Scientist: A phenylalanine on one helix of our target, an SLH domain-containing protein from Cyanophyceae, sits ringed by side chains of the starting minibinder.

Target: MLSLNNFFSVLKKALRDVPTGLRPYIADLAKLGVFQQEQTKNQDNPDTTSILEPQNLVSRRVYARWLVSANNEMFANNSAKHIRLARANEKPIFEDVPKTDPDFAVIQGLAEAGLIASPLSGDVNVVKFRPDDFLTREDLILWKVPLDFRQPLPEATIEKVKAAWDFQDTSKIDPAALRAVLADAENNFSNIRRVFGYTRLFRPDKTVSRAEAAAVLWYFGDQNDGISAQMALQAK

Starting binder: MVEVSEFKDYEDAYRYVLEALEQGDPEQAIRYAVQYLKQASPEDIGKALYLLAVIVFDIDDDQYEQAAELLKRLLS

Predicted starting complex, target first:
């Protein structure tokens, strides 16, 4: 009773803390159903926290959920581009993501696809996913950019990234993320520009809001042959 | 035909909500979402609330008060 009568008020209050330019990305992804998976969990009340709190930080598990959902919704008519959910009987690759975790199929699937670091990608010491940690800016880009290019990313150095972006803090970027950050500069509709605008500070270890994650997930691919959430909605 | 006596399932209601929003008729979208809410089983109430959230994200600030008033009337 109380929550239904106040539902619009609560949500509009939360949106006021979101930069106006990011709000349309949330709207389009919501229309695609990207955030809907959070409502299928076993709860007495609907889980509207992610929907209602777009200004809050996004956890690694929630971004993983949204990344798989957004990719597969964007390419609904192209199963070759889908990220496969892991089967329930797969051996867990991460010590902190057991088969009973509600996000096991998503997180394990990302590792099996090589989209996140794990022993399956040759990172034999990366045995924890850290699902409840907040996502950093460099991981936001690192996990997304391979789905834009769908081919090996070019070699990167701090010098090449500085030349491409003019960041003053390029040396703070984890070496694992440099290739993705560099490759994003070659996309005329880049993730970094779309989400953070024109900036000389990347801030690779800064945590990311849910609204910022939505803005990254709003578009997949190269500027000339990519797909936006709006285009996916039109294709139905 | 904008009148629907009963939605077949959530995906059906979802399509009607999206069509109403595409046509610039958020009040009709709210009526569809509330109709689905009233037919939904307890385990599906979250889906009905998601439809309302989709509508809220899509409307402009100047449409909010009319939408909220309509919702209150439909739930009374």
């Amino acid at each position: 009773m109380l929550s239904l009568n106040n539902f619009f008020s609560v949500l509009k209050k939360a949106l006021r803390d979101v930069p106006t330019g990011l709000r349309p990305y949330i709207a389009d992804l919501a229309k695609l159903g990207v955030f809907q998976q959070e409502q299928t969990k076993n709860q007495d009340n609907p889980d509207t926290t992610s929907i209602l709190e777009p200004q809050n930080l996004v956890s690694r598990r929630v971004y993983a959920r949204w990344l798989v959902s957004a990719n597969n919704e964007m390419f609904a008519n192209n199963s070759a581009k889908h990220i496969r959910l892991a089967r329930a009987n797969e051996k867990p690759i991460f010590e902190d993501v057991p088969k009973t975790d509600p996000d096991f199929a998503v997180i394990q699937g990302l590792a099996e696809a090589g989209l996140i670091a794990s022993p399956l990608s040759g990172d034999v010491n990366v045995v924890k996913f850290r699902p409840d940690d907040f996502l950093t800016r460099e991981d936001l880009i690192l996990w997304k950019v391979p789905l834009d290019f769908r081919q090996p990313l070019p070699e990167a150095t701090i010098e090449k990234v500085k030349a491409a972006w003019d960041f003053q803090d390029t040396s703070k970027i984890d070496p694992a993320a440099l290739r993705a950050v560099l490759a994003d500069a070659e996309n005329n509709f880049s993730n970094i520009r779309r989400v953070f605008g024109y900036t000389r500070l990347f801030r690779p270890d800064k945590t990311v809001s849910r609204a910022e994650a939505a803005a990254v997930l709003w578009y997949f691919g190269d500027q000339n042959d990519g797909i936006s959430a709006q285009m996916a909605l039109q294709a139905k | 035909m904008v009148e629907v006596s009963e939605f077949k399932d959530y995906e059906d209601a979802y399509r009607y909500v999206l069509e109403a929003l595409e046509q610039g008729d958020p009040e009709q979208a709210i009526r569809y979402a509330v109709q689905y809410l009233k037919q939904a089983s307890p385990e599906d109430i979250g889906k009905a609330l998601y439809l309302l959230a989709v509508i809220v994200f899509d409307i402009d600030d100047d449409q909010y008060e009319q939408a909220a008033e309509l919702l209150k009337r439909l739930l009374s």

Colleague: That is target Phe8. Every structure and effect here comes from a model's assessment of the interface, with nothing measured. Changes are always in the binder, and the residues they touch are the target's unless I say otherwise.

Scientist: What about Gly46Arg, Gln63Glu and Leu71Ile together? Gly46 grazes Gln39 and Pro46, Gln63 has no steady partner, and Leu71 rests on Phe8.

Colleague: That mutant is predicted to destabilize the complex. Arg46 only brushes the target and Ile71 keeps Phe8, but the binder shifts and loses other contacts with that ring. No single change can be blamed.

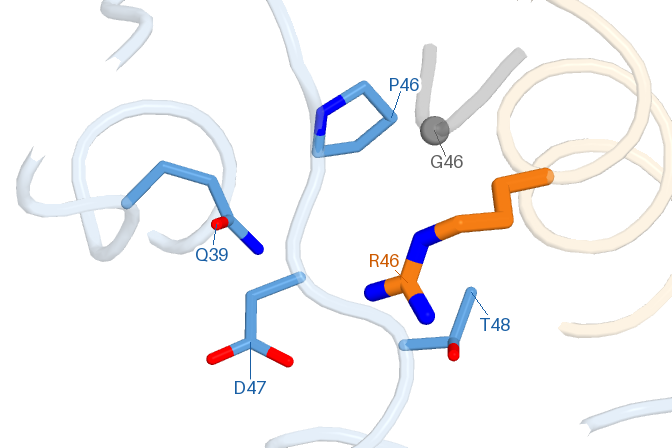
Gly46Arg near target Gln39, Pro46 and Thr48, with the old side chain gray, the new one orange and target residues blue. Dashes in these pictures mark polar contacts in a single prediction; the text follows the consensus of the predictions, so the two can differ.

Scientist: And Ala53Leu with Ala68Phe? Ala53, in the third helix, touches Phe7; Ala68, in the fourth, touches Phe8.

Colleague: The pair is predicted to stabilize the complex and becomes the current lead. The binder repositions, with Leu53 against Leu11 and Leu52, and Phe68 across Phe8, Leu11 and Lys12. Larger hydrophobic side chains probably cover this greasy surface better than alanines.

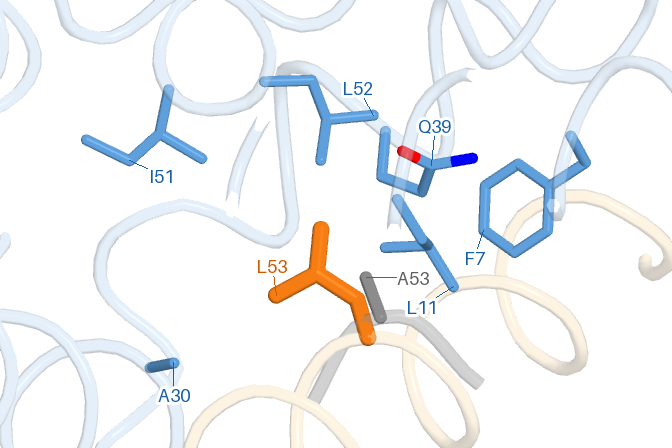
Ala53Leu with target Phe7, Leu11 and Leu52.

Scientist: How do Tyr14Trp and Leu75Arg compare? Tyr14 hydrogen-bonds to the backbone of Ala30, Lys31 and Gly33, and Leu75 lies against Leu4 and Phe8.

Colleague: Destabilization is predicted relative to the current lead. Trp14 leans on Lys31 and Gly33 without those bonds, while Arg75 leaves its hydrophobic partners and skims Asn5. Either loss could matter.

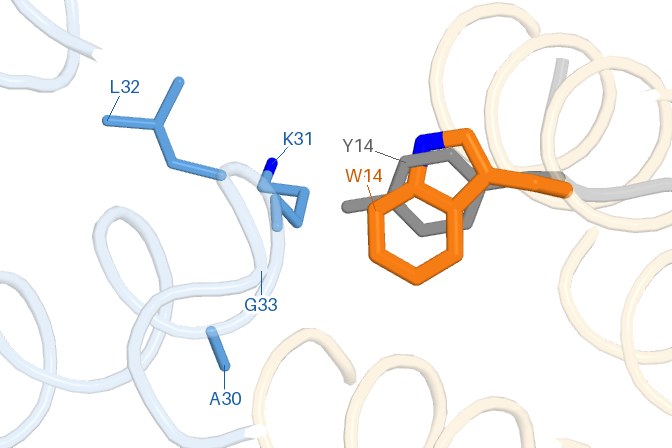
Tyr14Trp beside target Ala30, Lys31 and Gly33.

Scientist: Take Tyr10Phe with Phe57Leu. Tyr10 hydrogen-bonds to Gln36, and Phe57 nestles among Leu15, Arg23, Ile26 and Ala27.

Colleague: They are predicted to destabilize the complex greatly. Phe10 still touches Gln36 but lacks the hydroxyl for the bond. Leu57 retains Ala27, and its backbone bonds to Arg23. Polar pairing and hydrophobic cover both shrink, so the cause is ambiguous.

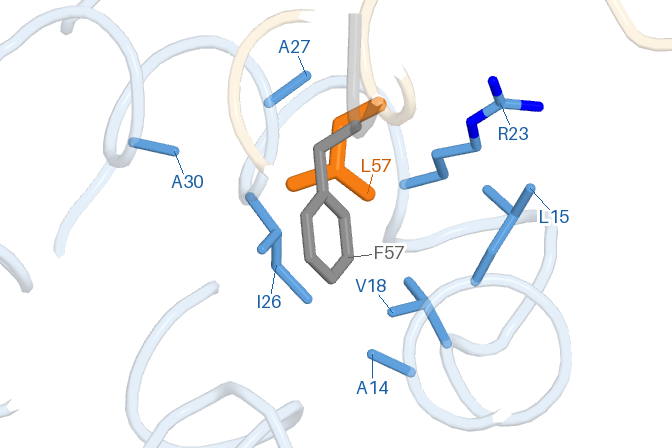
Phe57Leu among target Leu15, Arg23, Ile26 and Ala27.

Scientist: What of Phe57Tyr, in that same pocket, with Leu75Ile, where leucine meets Leu4 and Phe8?

Colleague: The prediction is a less stable complex. Tyr57 keeps most of its neighbors and bonds to the backbone of Ile51, and Ile75 keeps its partners. The contacts don't explain the decline.

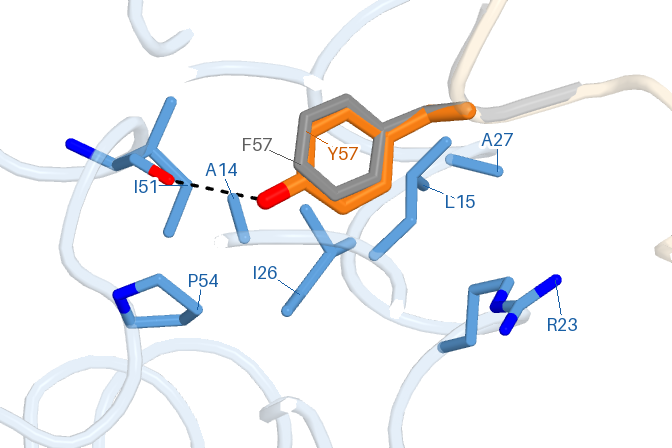
Phe57Tyr with target Leu15, Ile26, Ala27 and Ile51.

Scientist: Consider Tyr14His, Gly46Arg and Tyr50Phe. Both tyrosines bond to the target backbone at Ala30, Tyr50 also lies along Phe35 and Gln36, and Gly46 grazes Gln39.

Colleague: This combination is predicted to destabilize the complex. In a shifted pose, His14 bonds to Ala30 and Gln36, and Arg46 reaches Thr49 and Leu52. Phe50 stays on Phe35 but loses its hydrogen bond, which may contribute.

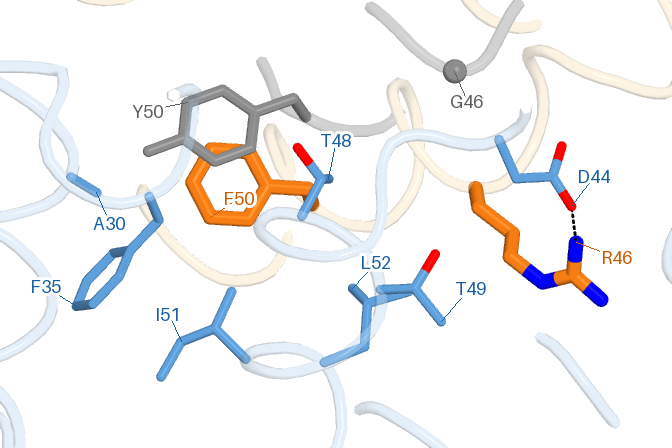
Tyr50Phe and Gly46Arg near target Ala30, Phe35, Thr49 and Leu52.

Scientist: And Phe7Val, Tyr16Phe and Phe57Leu? Binder Phe7 and Tyr16 have no steady target contact, while Phe57 occupies the pocket by Leu15 and Ala27.

Colleague: These are predicted to stabilize the complex, and the current lead takes on all three. Val7 and Phe16 stay off the target and Leu57 holds only Ala27, but binder Leu37 and Ile45 now meet target Phe7, and binder Leu49 meets Leu11. The benefit may be indirect. Phe57Leu was also in a losing mutant, so its companions seem to matter.

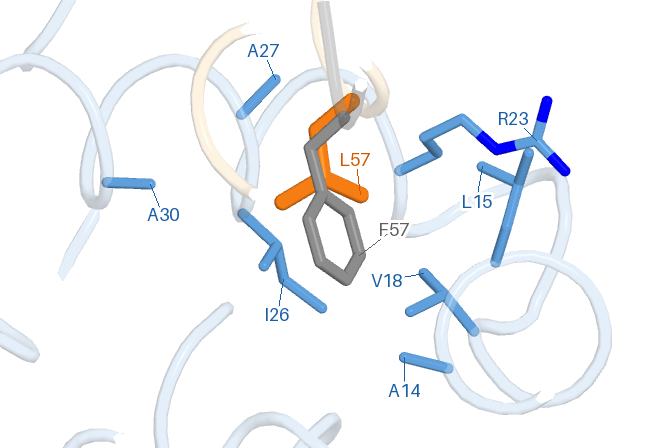
Phe57Leu beside target Leu15, Arg23 and Ala27.

Scientist: What happens with Tyr14Leu, Leu49Ala and Tyr64Arg? Tyr14 has its backbone bonds, Leu49 sits among Phe7, Val10, Leu11 and Leu52, and Tyr64 touches Leu15 and bonds to Arg23.

Colleague: Strong destabilization is predicted, with a shift in pose. Leu14 loses touch, Ala49 reaches only Phe7, and Arg64 brings positive charge close to Arg23. Lost bonds, an underfilled pocket and repulsion could each contribute.

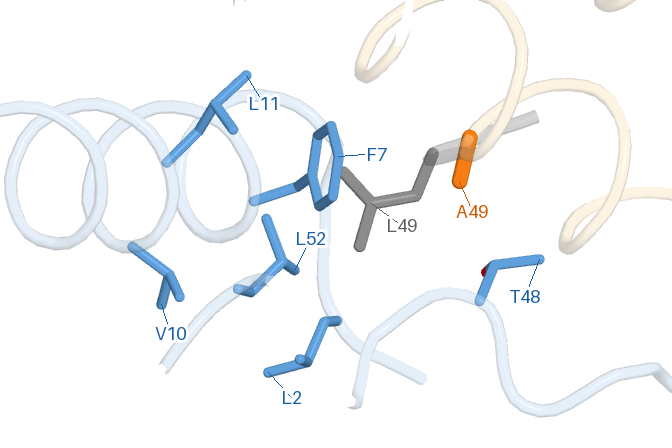
Leu49Ala with target Phe7, Val10, Leu11 and Leu52.

Scientist: How about Leu18Phe, Leu49Ile and Lys72Arg? Leu18 rests against Lys31, Leu49 is in that hydrophobic cluster, and Lys72 lies along Phe8.

Colleague: The complex is predicted to be much less stable. Phe18 trades Lys31 for Leu233, Arg72 lets go, and Ile49 keeps only Phe7. Isoleucine branches nearer the backbone than leucine, so perhaps it cannot span the cluster.

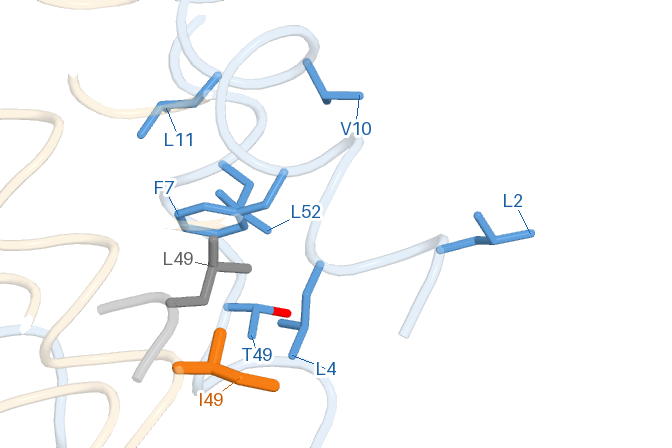
Leu49Ile with target Phe7, Val10, Leu11 and Leu52.

Scientist: Then Leu21Tyr, Leu49Tyr and Asp61Glu? Leu21 just brushes Lys31, Leu49 sits in its cluster, and Asp61 forms a salt bridge with Arg23.

Colleague: These too are predicted to destabilize the complex sharply. Tyr21 and Glu61 find no steady partner. Tyr49 keeps Phe7 but turns toward Leu2, bonding to its backbone. The ring may be too bulky for the cluster, and matching charge alone doesn't preserve the salt bridge.

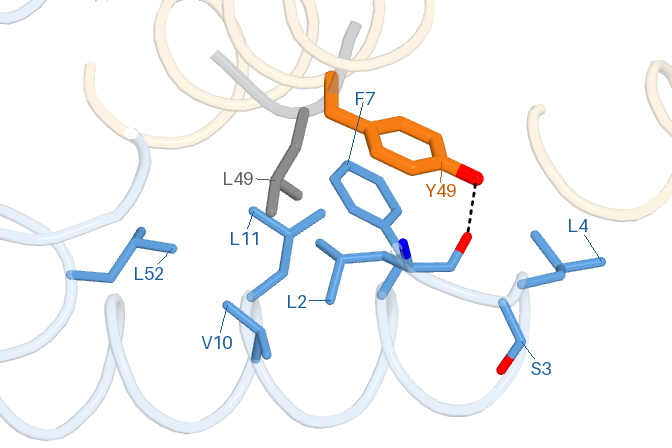
Leu49Tyr near target Leu2, Phe7 and Leu11.

Scientist: What about Gly46Arg with Val56Leu? Gly46 now has no steady contact, and Val56 only skims Leu11 and Leu15.

Colleague: Together they are predicted to stabilize the complex, and both enter the current lead. Arg46 hydrogen-bonds to Thr49, lies along Leu52 and forms a salt bridge with Glu53. The longer Leu56 settles against Leu11 and Leu15. These gains apparently outweigh backbone bonds lost by binder Tyr14 and Tyr50. Arg46 lacked that bridge in the earlier losing mutants, so context probably matters.

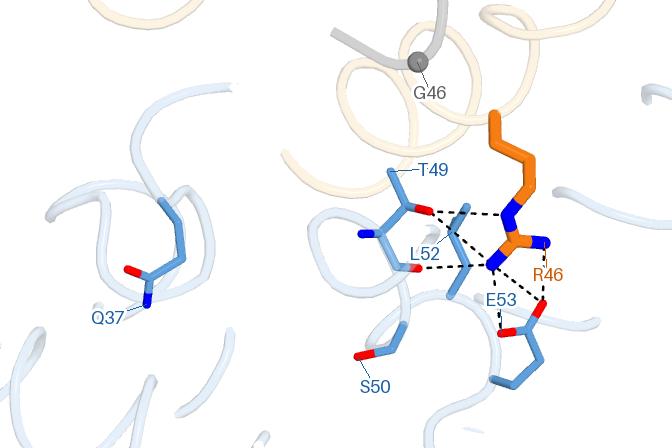
Gly46Arg with target Thr49, Leu52 and Glu53.

Scientist: Suppose we have Tyr50Glu, Leu57Phe and Asp61Val. Tyr50 touches Phe35, Gln36 and Ile51; Leu57 touches Leu15, Val18, Arg23 and Ala27; Asp61 pairs with Arg23.

Colleague: That is predicted to destabilize the complex. Phe57 is well surrounded, but Glu50 leaves Phe35 and Gln36, Val61 cannot form the salt bridge, and binder Arg46 loses its bonds to Thr49. Those losses plausibly dominate.

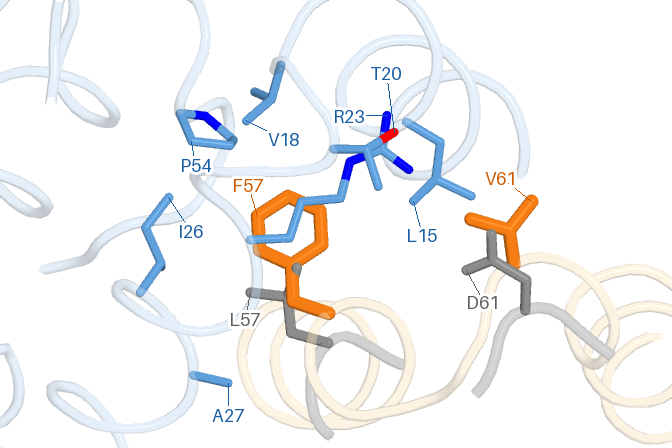
Leu57Phe and Asp61Val near target Leu15, Val18 and Arg23.

Scientist: And Ile45Met, Arg46Ser and Leu49Phe? Ile45 touches Phe7, Arg46 holds Thr49 and Glu53, and Leu49 spans Phe7, Val10, Leu11 and Leu52.

Colleague: A loss of stability is predicted. Met45 disengages, Ser46 bonds to the backbone of Gln39 instead, and Phe49 retains only Phe7. Like the other replacements for Leu49, it seems a poorer fit, though none comes alone.

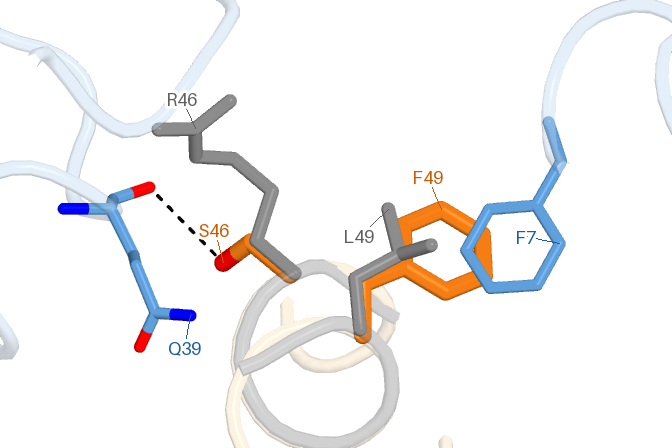
Arg46Ser and Leu49Phe near target Phe7 and Gln39, with the old binder laid onto the new pose.

Scientist: What do Tyr10Phe and Asp58Met do? Tyr10 bonds to Gln36, and Asp58 makes a salt bridge with Lys31.

Colleague: They are predicted to destabilize the complex. Phe10 touches Gln36 and Gln39, and Met58 touches Ala27 and Lys31, but simple contact seemingly doesn't replace the polar pairings. Both mutants carrying Tyr10Phe fare worse, suggesting that its hydroxyl is useful.

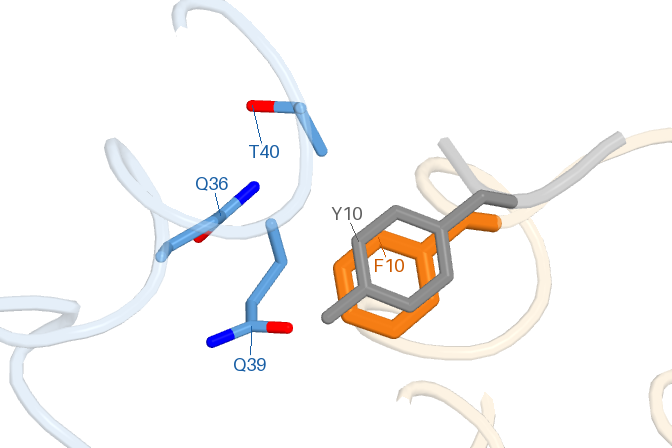
Tyr10Phe beside target Gln36 and Gln39.

Scientist: How do Tyr14Phe and Tyr64Val fare? Tyr14 now just rests on Gln36; Tyr64 touches Leu15 and bonds to Arg23.

Colleague: Predicted stability is essentially unchanged, so the current lead stays. Phe14 lies against Gly33 and Gln36, and Val64 keeps Leu15. Neither hydroxyl appears essential in this pose.

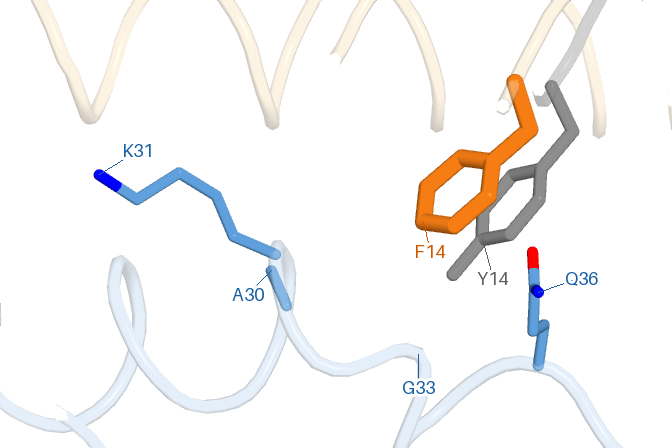
Tyr14Phe with target Gly33 and Gln36.

Scientist: What about the reversions Phe16Tyr and Arg46Gly? Phe16 is clear of the target, while Arg46 engages Thr49, Leu52 and Glu53.

Colleague: They are predicted to destabilize the complex severely. Tyr16 makes no steady contact, and Gly46 merely grazes Thr49. Binder Tyr14 and Tyr50 regain backbone bonds without rescuing it. Losing the arginine is the likelier cause, though position 16 could act indirectly.

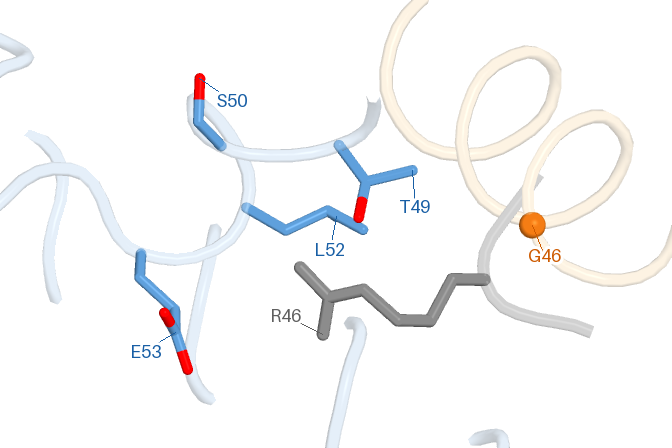
Arg46Gly with target Thr49, Leu52 and Glu53.

Scientist: And Tyr14Asn, Glu43Arg and Phe68Tyr? Tyr14 rests on Gln36, Glu43 has no steady partner, and Phe68 covers Leu11 and Lys12.

Colleague: The prediction shows no real difference, and the changes aren't kept. Asn14 hardly reaches Gln36, Tyr68 adds Phe8, and Arg43 forms a salt bridge with Asp44 while binder Asp61 loses its bridge to Arg23. Gains and losses may cancel.

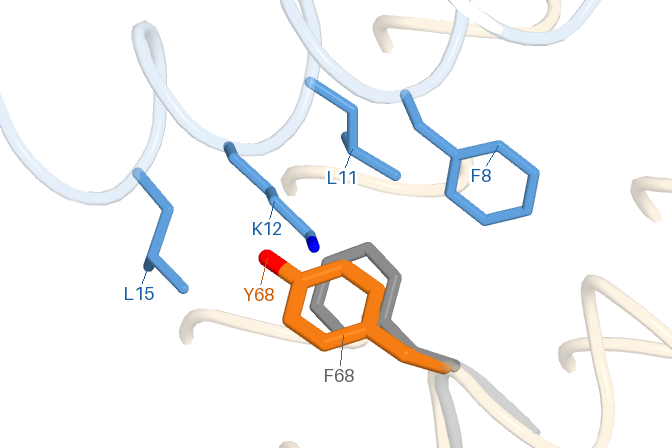
Phe68Tyr against target Phe8, Leu11 and Lys12.

Scientist: Which design comes out best overall?

Colleague: The one carrying Phe7Val, Tyr16Phe, Gly46Arg, Ala53Leu, Val56Leu, Phe57Leu and Ala68Phe. Its complex is predicted to be far more stable than the starting one, with a confidently modelled interface.

Its sequence is: MVEVSEVKDYEDAYRFVLEALEQGDPEQAIRYAVQYLKQASPEDIRKALYLLLVILLDIDDDQYEQAFELLKRLLS

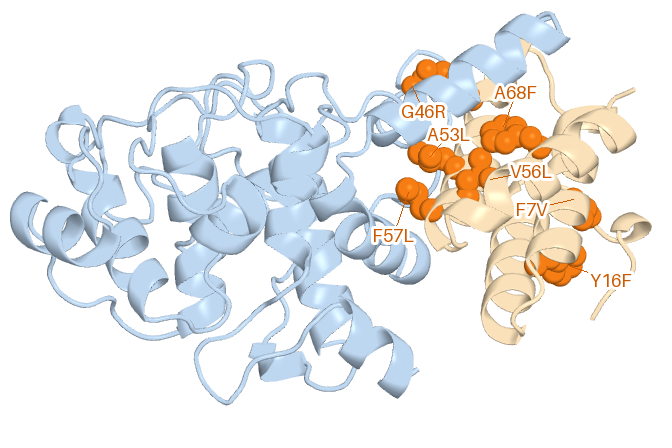
The final complex, with the target pale blue, the binder pale orange and side chains that differ from the start as orange spheres.

Scientist: So what does this target want from a binder?

Colleague: The predictions favor hydrophobic cover over target Phe7, Phe8, Leu11, Leu15 and Leu52. On the binder, that means leucines at 49, 53 and 56, leucine or perhaps phenylalanine at 57, an aromatic ring at 68, and Leu71 and Leu75 over the target's Phe8.

Around that core they favor polar partners: binder Arg46 for target Thr49 and Glu53, Tyr10 for Gln36, Asp58 for Lys31 and, less certainly, Asp61 for Arg23. Binder Tyr50 covers target Phe35 and Ile51, while position 14 looks tolerant in the final pose.

They disfavor shrinking or reshaping binder Leu49, removing Arg46 or the Tyr10 hydroxyl, placing charge at 50 or 75, and putting a positive side chain near target Arg23. Every mutant combines changes, so each of these preferences remains an inference.